The target is a DUF1508 domain-containing protein from Gammaproteobacteria.

Target sequence: MASKYKLFKGTDGQYYFSLTAENGERILQSEGYLQKAGAQNGIQSCRAHSPVDWNYKQHQSLSGFWFTLTAVNGQVIGRSEMYVSAAGRDNGIAAVKRCGPFAPVEDLTPASAY

Starting minibinder sequence: QPLPPLSPDEFVRRMRALAEEMDRSEVDPADPELAAGLAYAILQYMPDRREALRLLEEERARGSPRQREFYDALIRSLRRLLA

This is the structural model for those sequences.
Amino acid sequence: MASKYKLFKGTDGQYYFSLTAENGERILQSEGYLQKAGAQNGIQSCRAHSPVDWNYKQHQSLSGFWFTLTAVNGQVIGRSEMYVSAAGRDNGIAAVKRCGPFAPVEDLTPASAY
Amino acid sequence: QPLPPLSPDEFVRRMRALAEEMDRSEVDPADPELAAGLAYAILQYMPDRREALRLLEEERARGSPRQREFYDALIRSLRRLLA
Repeated sequence: MASKYKLFKGTDGQYYFSLTAENGERILQSEGYLQKAGAQNGIQSCRAHSPVDWNYKQHQSLSGFWFTLTAVNGQVIGRSEMYVSAAGRDNGIAAVKRCGPFAPVEDLTPASAY
Repeated sequence: QPLPPLSPDEFVRRMRALAEEMDRSEVDPADPELAAGLAYAILQYMPDRREALRLLEEERARGSPRQREFYDALIRSLRRLLA
């Protein structure tokens, strides 16, 4: 499998993107956007910010380990899945750094009506 | 941390796909944050920096107006990092 961004419309009517690694694992998930262009801008922000270590914030709680990728203005670009270990979280960050800059976009949004 | 290098062919393929996205969306192709982030990533994936620049210049030459804006910003950022 190749890495890719998946651009899609959720059942709530909002637009989202996710980033999947080469093994098909979802390594980053965006918040919802009211407009498709917002999600497209989010993908470009992910490309811009994913190469740089200090854009990742590492989190943990009793429920597990996760990370967020943030833009320089503090906005959260996306969140990881919950990992059972810090090592899993660290591997997830490495995967976003590897895949984020150049992964192609698979547009899964519905085609516009005529 | 070092990342696996991209072959020149893989690099060109990925850059073409990304440039083509500029024609399909309303995002700013010359966004300076995007250009800076991608330039930094190129330094990690492409050991031969002169070849990376040459490949980008060739892709730019064949690009649409929006694609050229994207490549111009990227090339400018990459040159700045190499200076």

Every structure and binding outcome described here was computed, and none was measured.

## Tyr45Arg

Tyr45, in the binder's second helix, lay against target Arg98 and Phe102 and hydrogen-bonded to the backbone of Arg98. With arginine in its place, predicted affinity rose far above that of the starting design.

Arg45 kept the hydrogen bond but gave up the ring's packing. Elsewhere, binder Pro4 met target Arg98, binder Leu6 reached target Phe102, and binder Gln44 hydrogen-bonded to the backbone of target Pro51. Removing the rigid ring may have let these residues settle closer. This variant became the parent, the design on which further mutations were made.

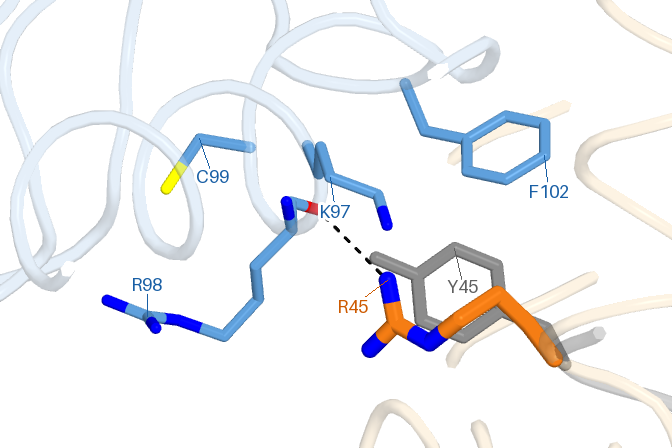
Tyr45Arg beside target Lys97, Arg98, Cys99 and Phe102, with the old side chain in gray, the new one in orange and target residues in blue. The close-ups each come from a single predicted structure, whose polar contacts are dashed; the description keeps to bonds found in a majority of the models.

## Leu18Lys

Leu18, in the binder's first helix, rested against target Arg47. For the lysine variant, computed affinity was far lower than the parent's.

No reliable bound arrangement emerged. A likely reason is that lysine brought a positive charge next to the target's arginine, where leucine had offered a nonpolar surface.

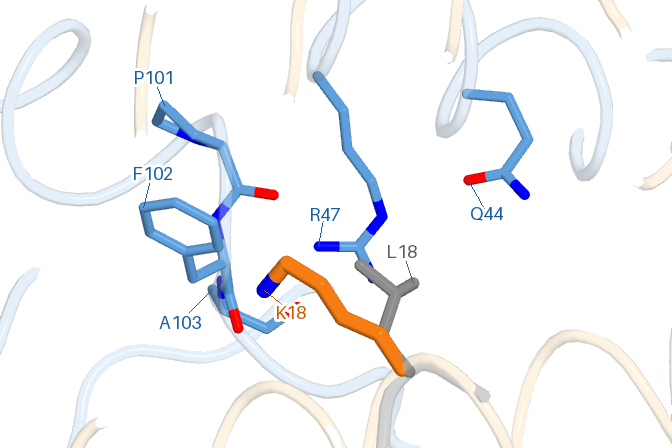
Leu18Lys laid onto the parent's pose, near target Gln44, Arg47 and Phe102.

## Leu18Phe

The same leucine beside target Arg47 was changed to phenylalanine, which is larger and aromatic. Against the parent, this variant lost heavily on predicted affinity.

Phe18 touched target Gln44 and Arg47, but binder Val27 came away from target Gln40 and Asn41. The ring may have been too bulky to fit without displacing the loop that carries Val27.

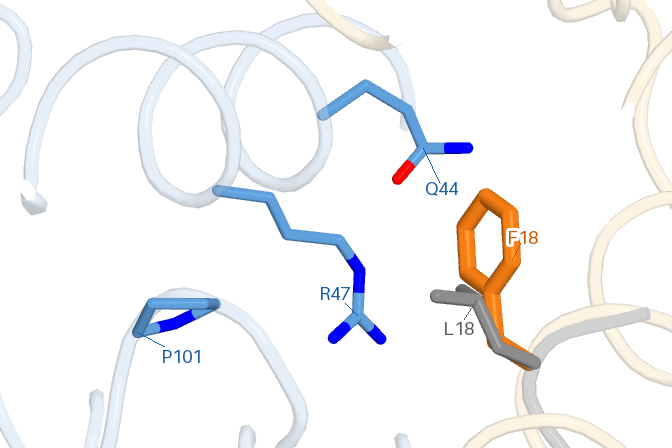
Leu18Phe with target Gln44, Arg47 and Pro101.

## Glu26Trp

Glu26, in a binder loop, only grazed target Ala37 and Gln40. Mutating it to tryptophan seemed to leave modelled affinity intact.

Trp26 found no lasting contact with the target, which suggests that its large surface went unused at this edge of the interface. The mutation was not kept.

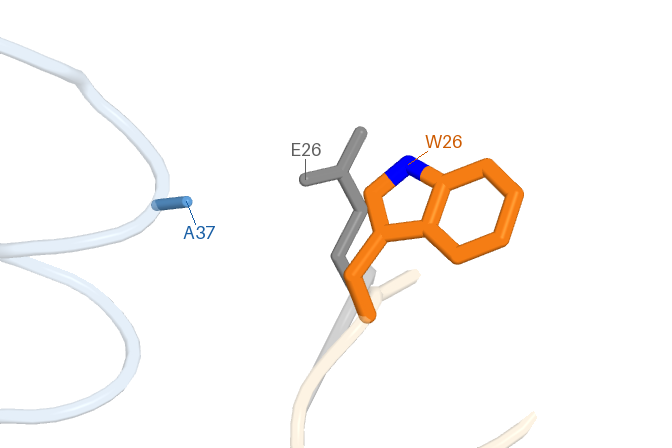
Glu26Trp near target Ala37.

## Ile42Gly

Ile42, in the binder's second helix, leaned on target Phe102. Compared with the parent, the binder carrying glycine here showed a loss of predicted affinity.

Gly42 hardly reached that ring. Binder Phe11 picked up a contact with it, but binder Gln44 lost its hydrogen bond to target Pro51. Thinner packing probably explains the loss, and glycine may also have loosened the helix.

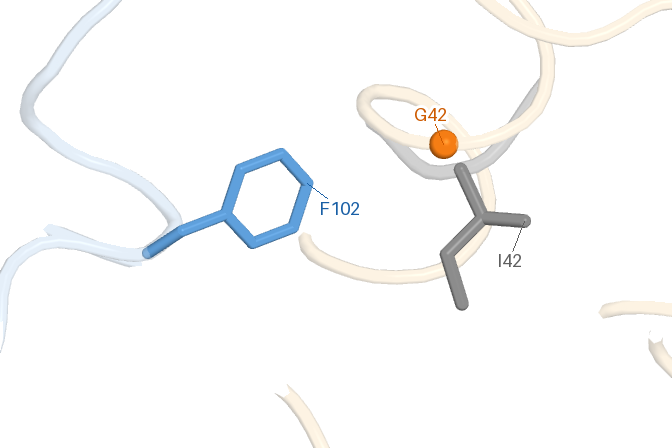
Ile42Gly beside target Phe102.

## Glu21Tyr

Glu21, in the binder's first helix, formed a salt bridge with target Arg47, touched target Val105 and hydrogen-bonded to its backbone. The tyrosine variant's computed affinity stayed about level with the parent's.

The binder shifted, and Tyr21 lay against target Gln44, Ser45, Ala48 and His49, with a hydrogen bond to Ser45. Binder Leu3 and Phe11 gained contacts, binder Pro4 and Val27 lost some, and binder Arg14 came near the like-charged target Arg47. The gains apparently offset the losses, and the parent kept Glu21.

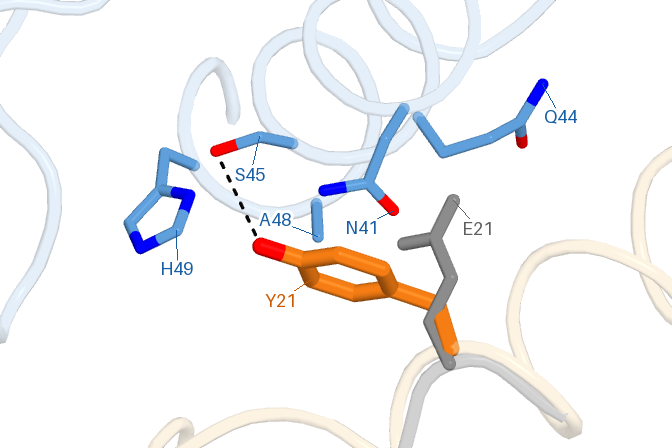
Glu21Tyr, with the parent laid onto the new pose, near target Gln44, Ser45, Ala48 and His49.

## Leu38Val

Leu38, in the binder's second helix, sat against target Pro101 and Phe102. With valine there, predicted affinity was lower than the parent's.

Val38 only brushed those residues. Valine is nonpolar too, but it is a carbon shorter and probably lacked the reach to fill the space.

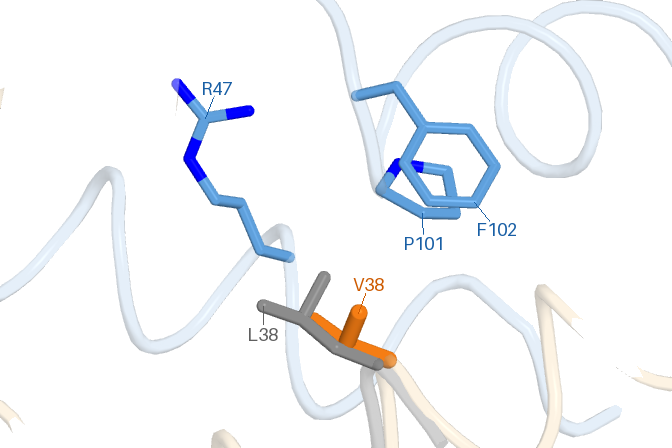
Leu38Val with target Arg47, Pro101 and Phe102.

## Ile42Ala

Binder Ile42, in contact with target Phe102, was replaced by alanine. Set against the parent, the variant lost on modelled affinity.

Ala42 made only faint contact with the ring, although binder Leu34 gained a contact with target Gln44. Alanine suits helices well, so its sharing glycine's outcome points to missing side-chain bulk as the common cause.

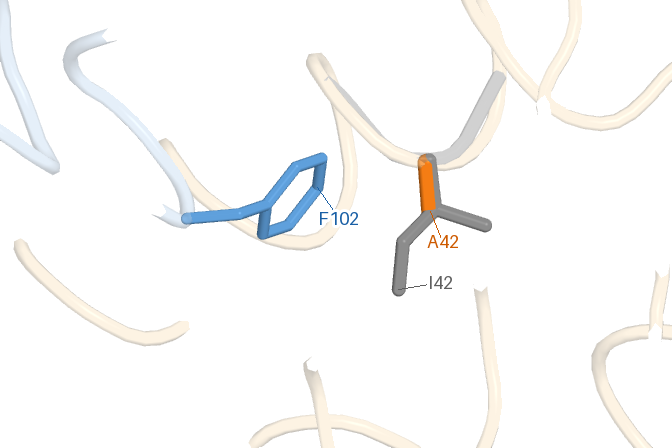
Ile42Ala beside target Phe102.

## Leu18Glu

Binder Leu18, which lay against target Arg47, was mutated to negatively charged glutamate. The change appeared to diminish predicted affinity sharply.

The binder could not be placed on the target with confidence. Since both charges fared badly here, the site probably needs nonpolar contact. A nearby arginine does not necessarily repay the cost of stripping water from a carboxylate.

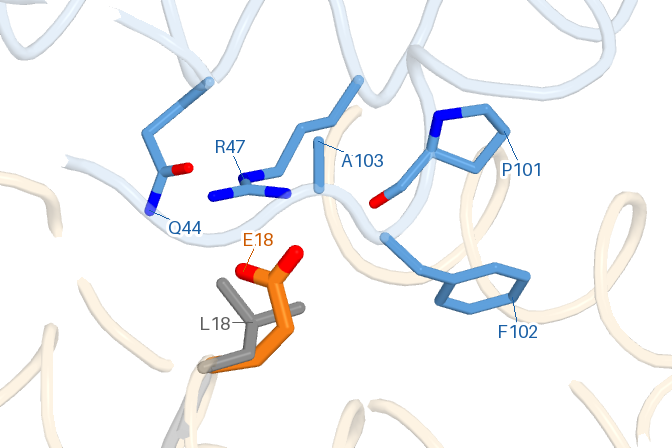
Leu18Glu laid onto the parent's pose, near target Gln44, Arg47 and Phe102.

## Leu38Met

Methionine replaced binder Leu38, the neighbor of target Pro101 and Phe102. Relative to the parent, this binder showed a large loss of computed affinity.

Met38 touched Phe102 but no longer Pro101, and the pose shifted. Binder Glu21 lost its hydrogen bond to target Val105, while binder Val27 and Leu34 parted from target Gln40 and Arg47, respectively. Leucine's branched tip may seat the helix in a way that a longer, unbranched chain cannot.

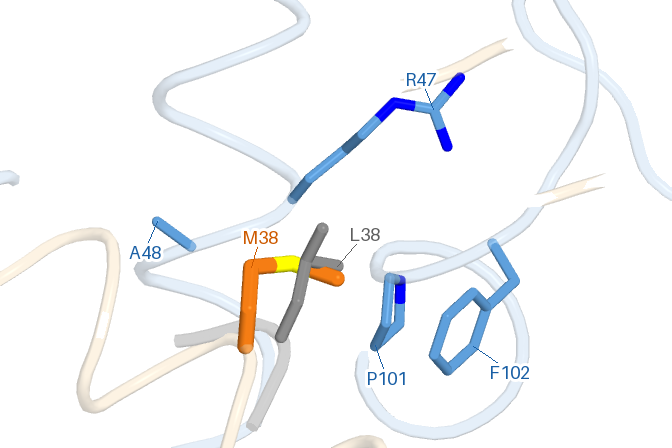
Leu38Met with target Arg47, Ala48, Pro101 and Phe102.

## Arg14Lys

Arg14, in the binder's first helix, rested on target Phe102. The lysine variant's affinity was predicted to stay roughly level with the parent's.

Lys14 made the same contact, suggesting that arginine's guanidinium group was not essential to it. The parent was unchanged.

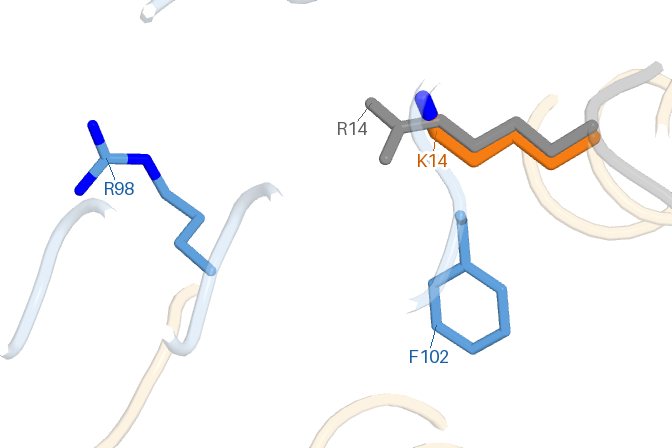
Arg14Lys with target Arg98 and Phe102.

## Glu21Ala

Binder Glu21, with its salt bridge to target Arg47 and hydrogen bond to target Val105, was changed to alanine. Expected affinity came out far lower than the parent's.

Ala21 had no stable contact with the target. Tyrosine had found substitutes for glutamate's interactions, whereas a methyl group was presumably too short to reach any.

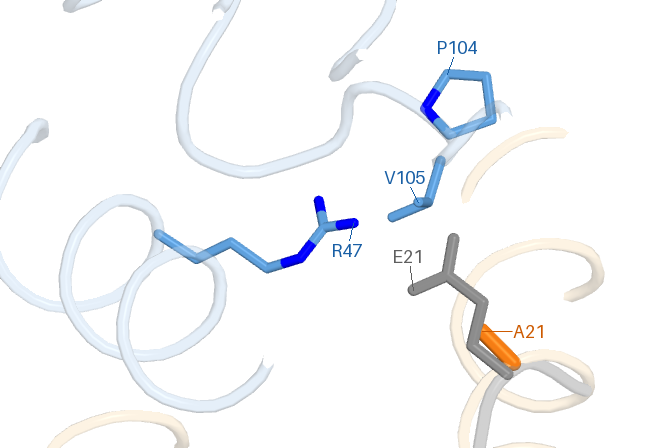
Glu21Ala with target Arg47, Pro104 and Val105.

## Arg14Met

Binder Arg14, beside target Phe102, was exchanged for uncharged methionine. The variant roughly tied with the parent on predicted affinity.

Met14 still lay against the ring. Arginine, lysine and methionine all served, so a long, flexible chain seemed to matter more than charge. Arg14 stayed in the parent.

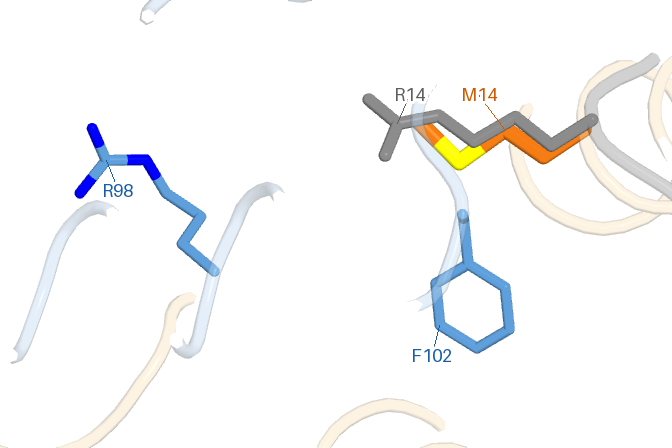
Arg14Met with target Arg98 and Phe102.

## Leu38Asp

Aspartate took the place of binder Leu38, which contacted target Pro101 and Phe102. This seemed to cut modelled affinity drastically.

The prediction gave no dependable complex. Aspartate branches as leucine does, but it is smaller and charged, and probably could not be buried against these nonpolar rings.

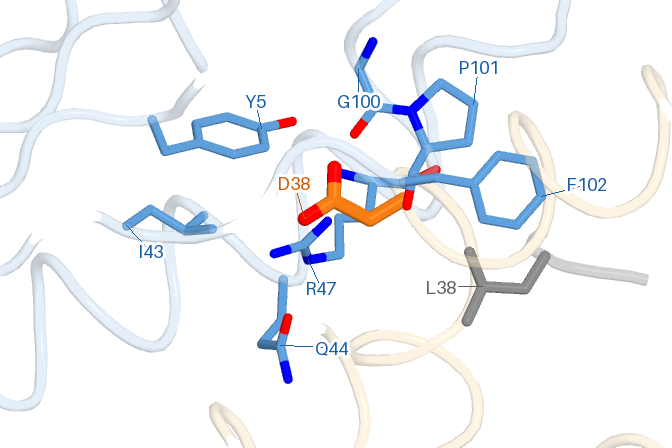
Leu38Asp laid onto the parent's pose, near target Arg47, Pro101 and Phe102.

## Glu21Arg

Binder Glu21, the partner of target Arg47 and Val105, was mutated to arginine. In comparison to the parent, the variant showed a steep drop in predicted affinity.

It had no convincing position on the target. Reversing the charge likely turned the salt bridge into repulsion, and it also removed the carboxylate suited to accepting a backbone hydrogen bond.

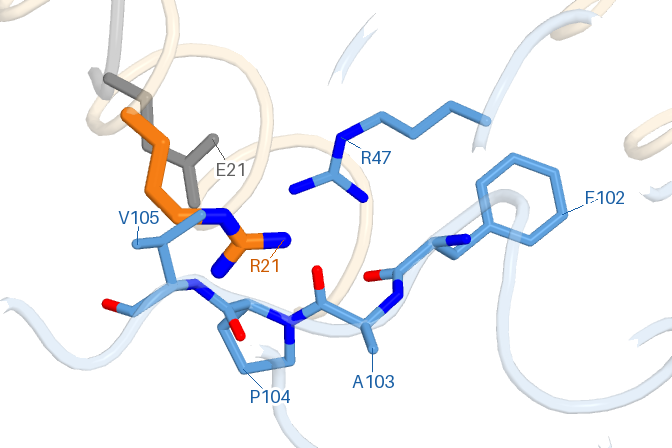
Glu21Arg laid onto the parent's pose, near target Arg47, Pro104 and Val105.

## Leu18Ile

Binder Leu18, next to target Arg47, was swapped for its isomer isoleucine. The variant's computed affinity rose above the parent's.

Ile18 kept that contact and also reached target Phe102. Binder Glu21 gained a hydrogen bond to target Gln44, binder Leu34 touched the same residue, and binder Ser25 met target Gln40. Moving the branch toward the backbone apparently allowed a closer fit without adding bulk or charge. This variant, carrying Tyr45Arg and Leu18Ile, became the parent.

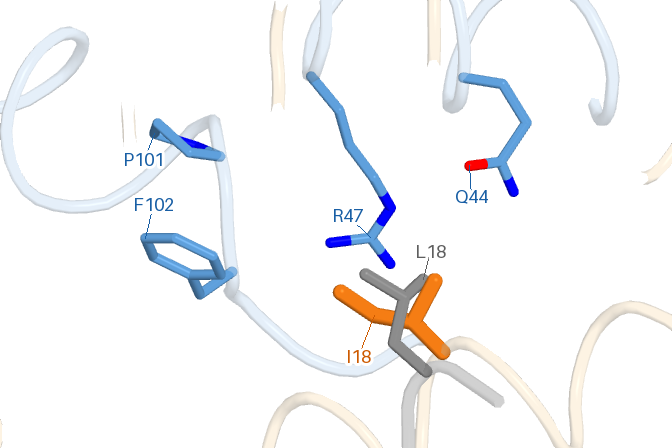
Leu18Ile with target Gln44, Arg47, Pro101 and Phe102.

## Ala41Tyr

Ala41, in the binder's second helix, touched target Pro51, Pro101 and Phe102. For the tyrosine variant, predicted affinity was far lower than the parent's.

Tyr41 kept those contacts and hydrogen-bonded to the backbone of target Arg98, while binder Phe11 reached target Phe102. However, binder Arg45 lost its own bond to that backbone, and binder Ile42 and Ser25 left target Phe102 and Gln40, respectively. The ring probably crowded a spot sized for a small residue.

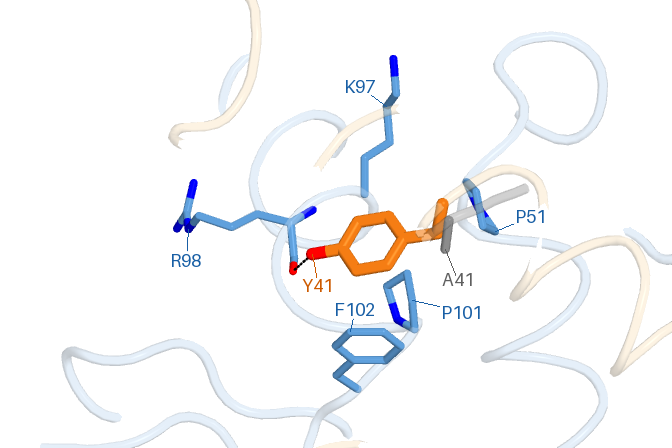
Ala41Tyr with target Pro51, Arg98, Pro101 and Phe102.

## Asp9Glu

Asp9, in the binder's first helix, had no consistent contact with the target. Its glutamate variant came out about even with the parent on modelled affinity.

Glu9 did not engage the target either, so lengthening the side chain at the same charge presumably changed little. The mutation was not carried forward.

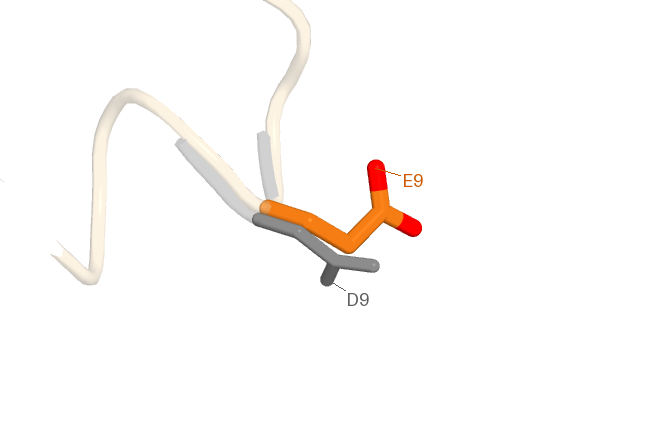
Asp9Glu, with no target residue close enough to be drawn.

## What the predictions favor

The best design overall carried Tyr45Arg and Leu18Ile. Its interface was modelled with confidence, and its predicted affinity was far above that of the starting design.

Final sequence: QPLPPLSPDEFVRRMRAIAEEMDRSEVDPADPELAAGLAYAILQRMPDRREALRLLEEERARGSPRQREFYDALIRSLRRLLA

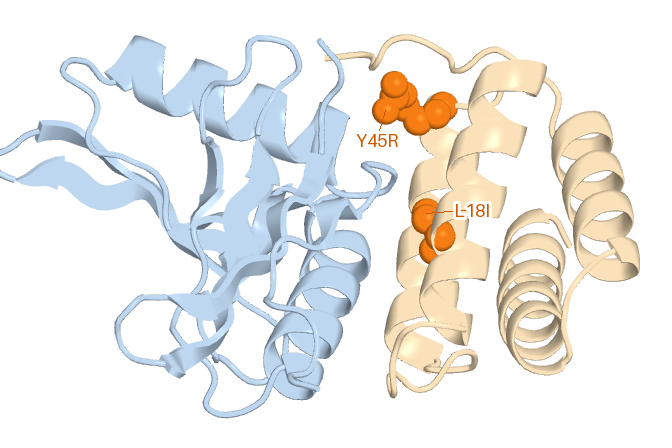
The final complex, with the target in pale blue, the binder in pale orange, and the binder's Ile18 and Arg45 side chains as orange spheres.

The predictions favor a binder that fits closely sized nonpolar side chains around target Pro101 and Phe102 and alongside target Arg47. On the binder, that means isoleucine at 18, leucine at 38, a small residue such as alanine at 41, and the bulk of isoleucine at 42. Shape counted as well as hydrophobicity, since even valine and methionine could not stand in for Leu38.

Around this core, the predictions favor polar links to the target's side chains and backbone. Binder Glu21 paired with target Arg47 and bonded to target Gln44 and Val105, although tyrosine did about as well in a shifted pose. Binder Gln44 and Arg45 bonded to the backbones of target Pro51 and Arg98, respectively, and arginine was strongly preferred to tyrosine at 45. Binder positions 9, 14 and 26 tolerated the mutations tried but gained nothing from them.

The binder changes that the predictions advise against are a charge at 18, an acid at 38, a large aromatic ring at 18 or 41, a shorter side chain at 38 or 42, and alanine or arginine at 21.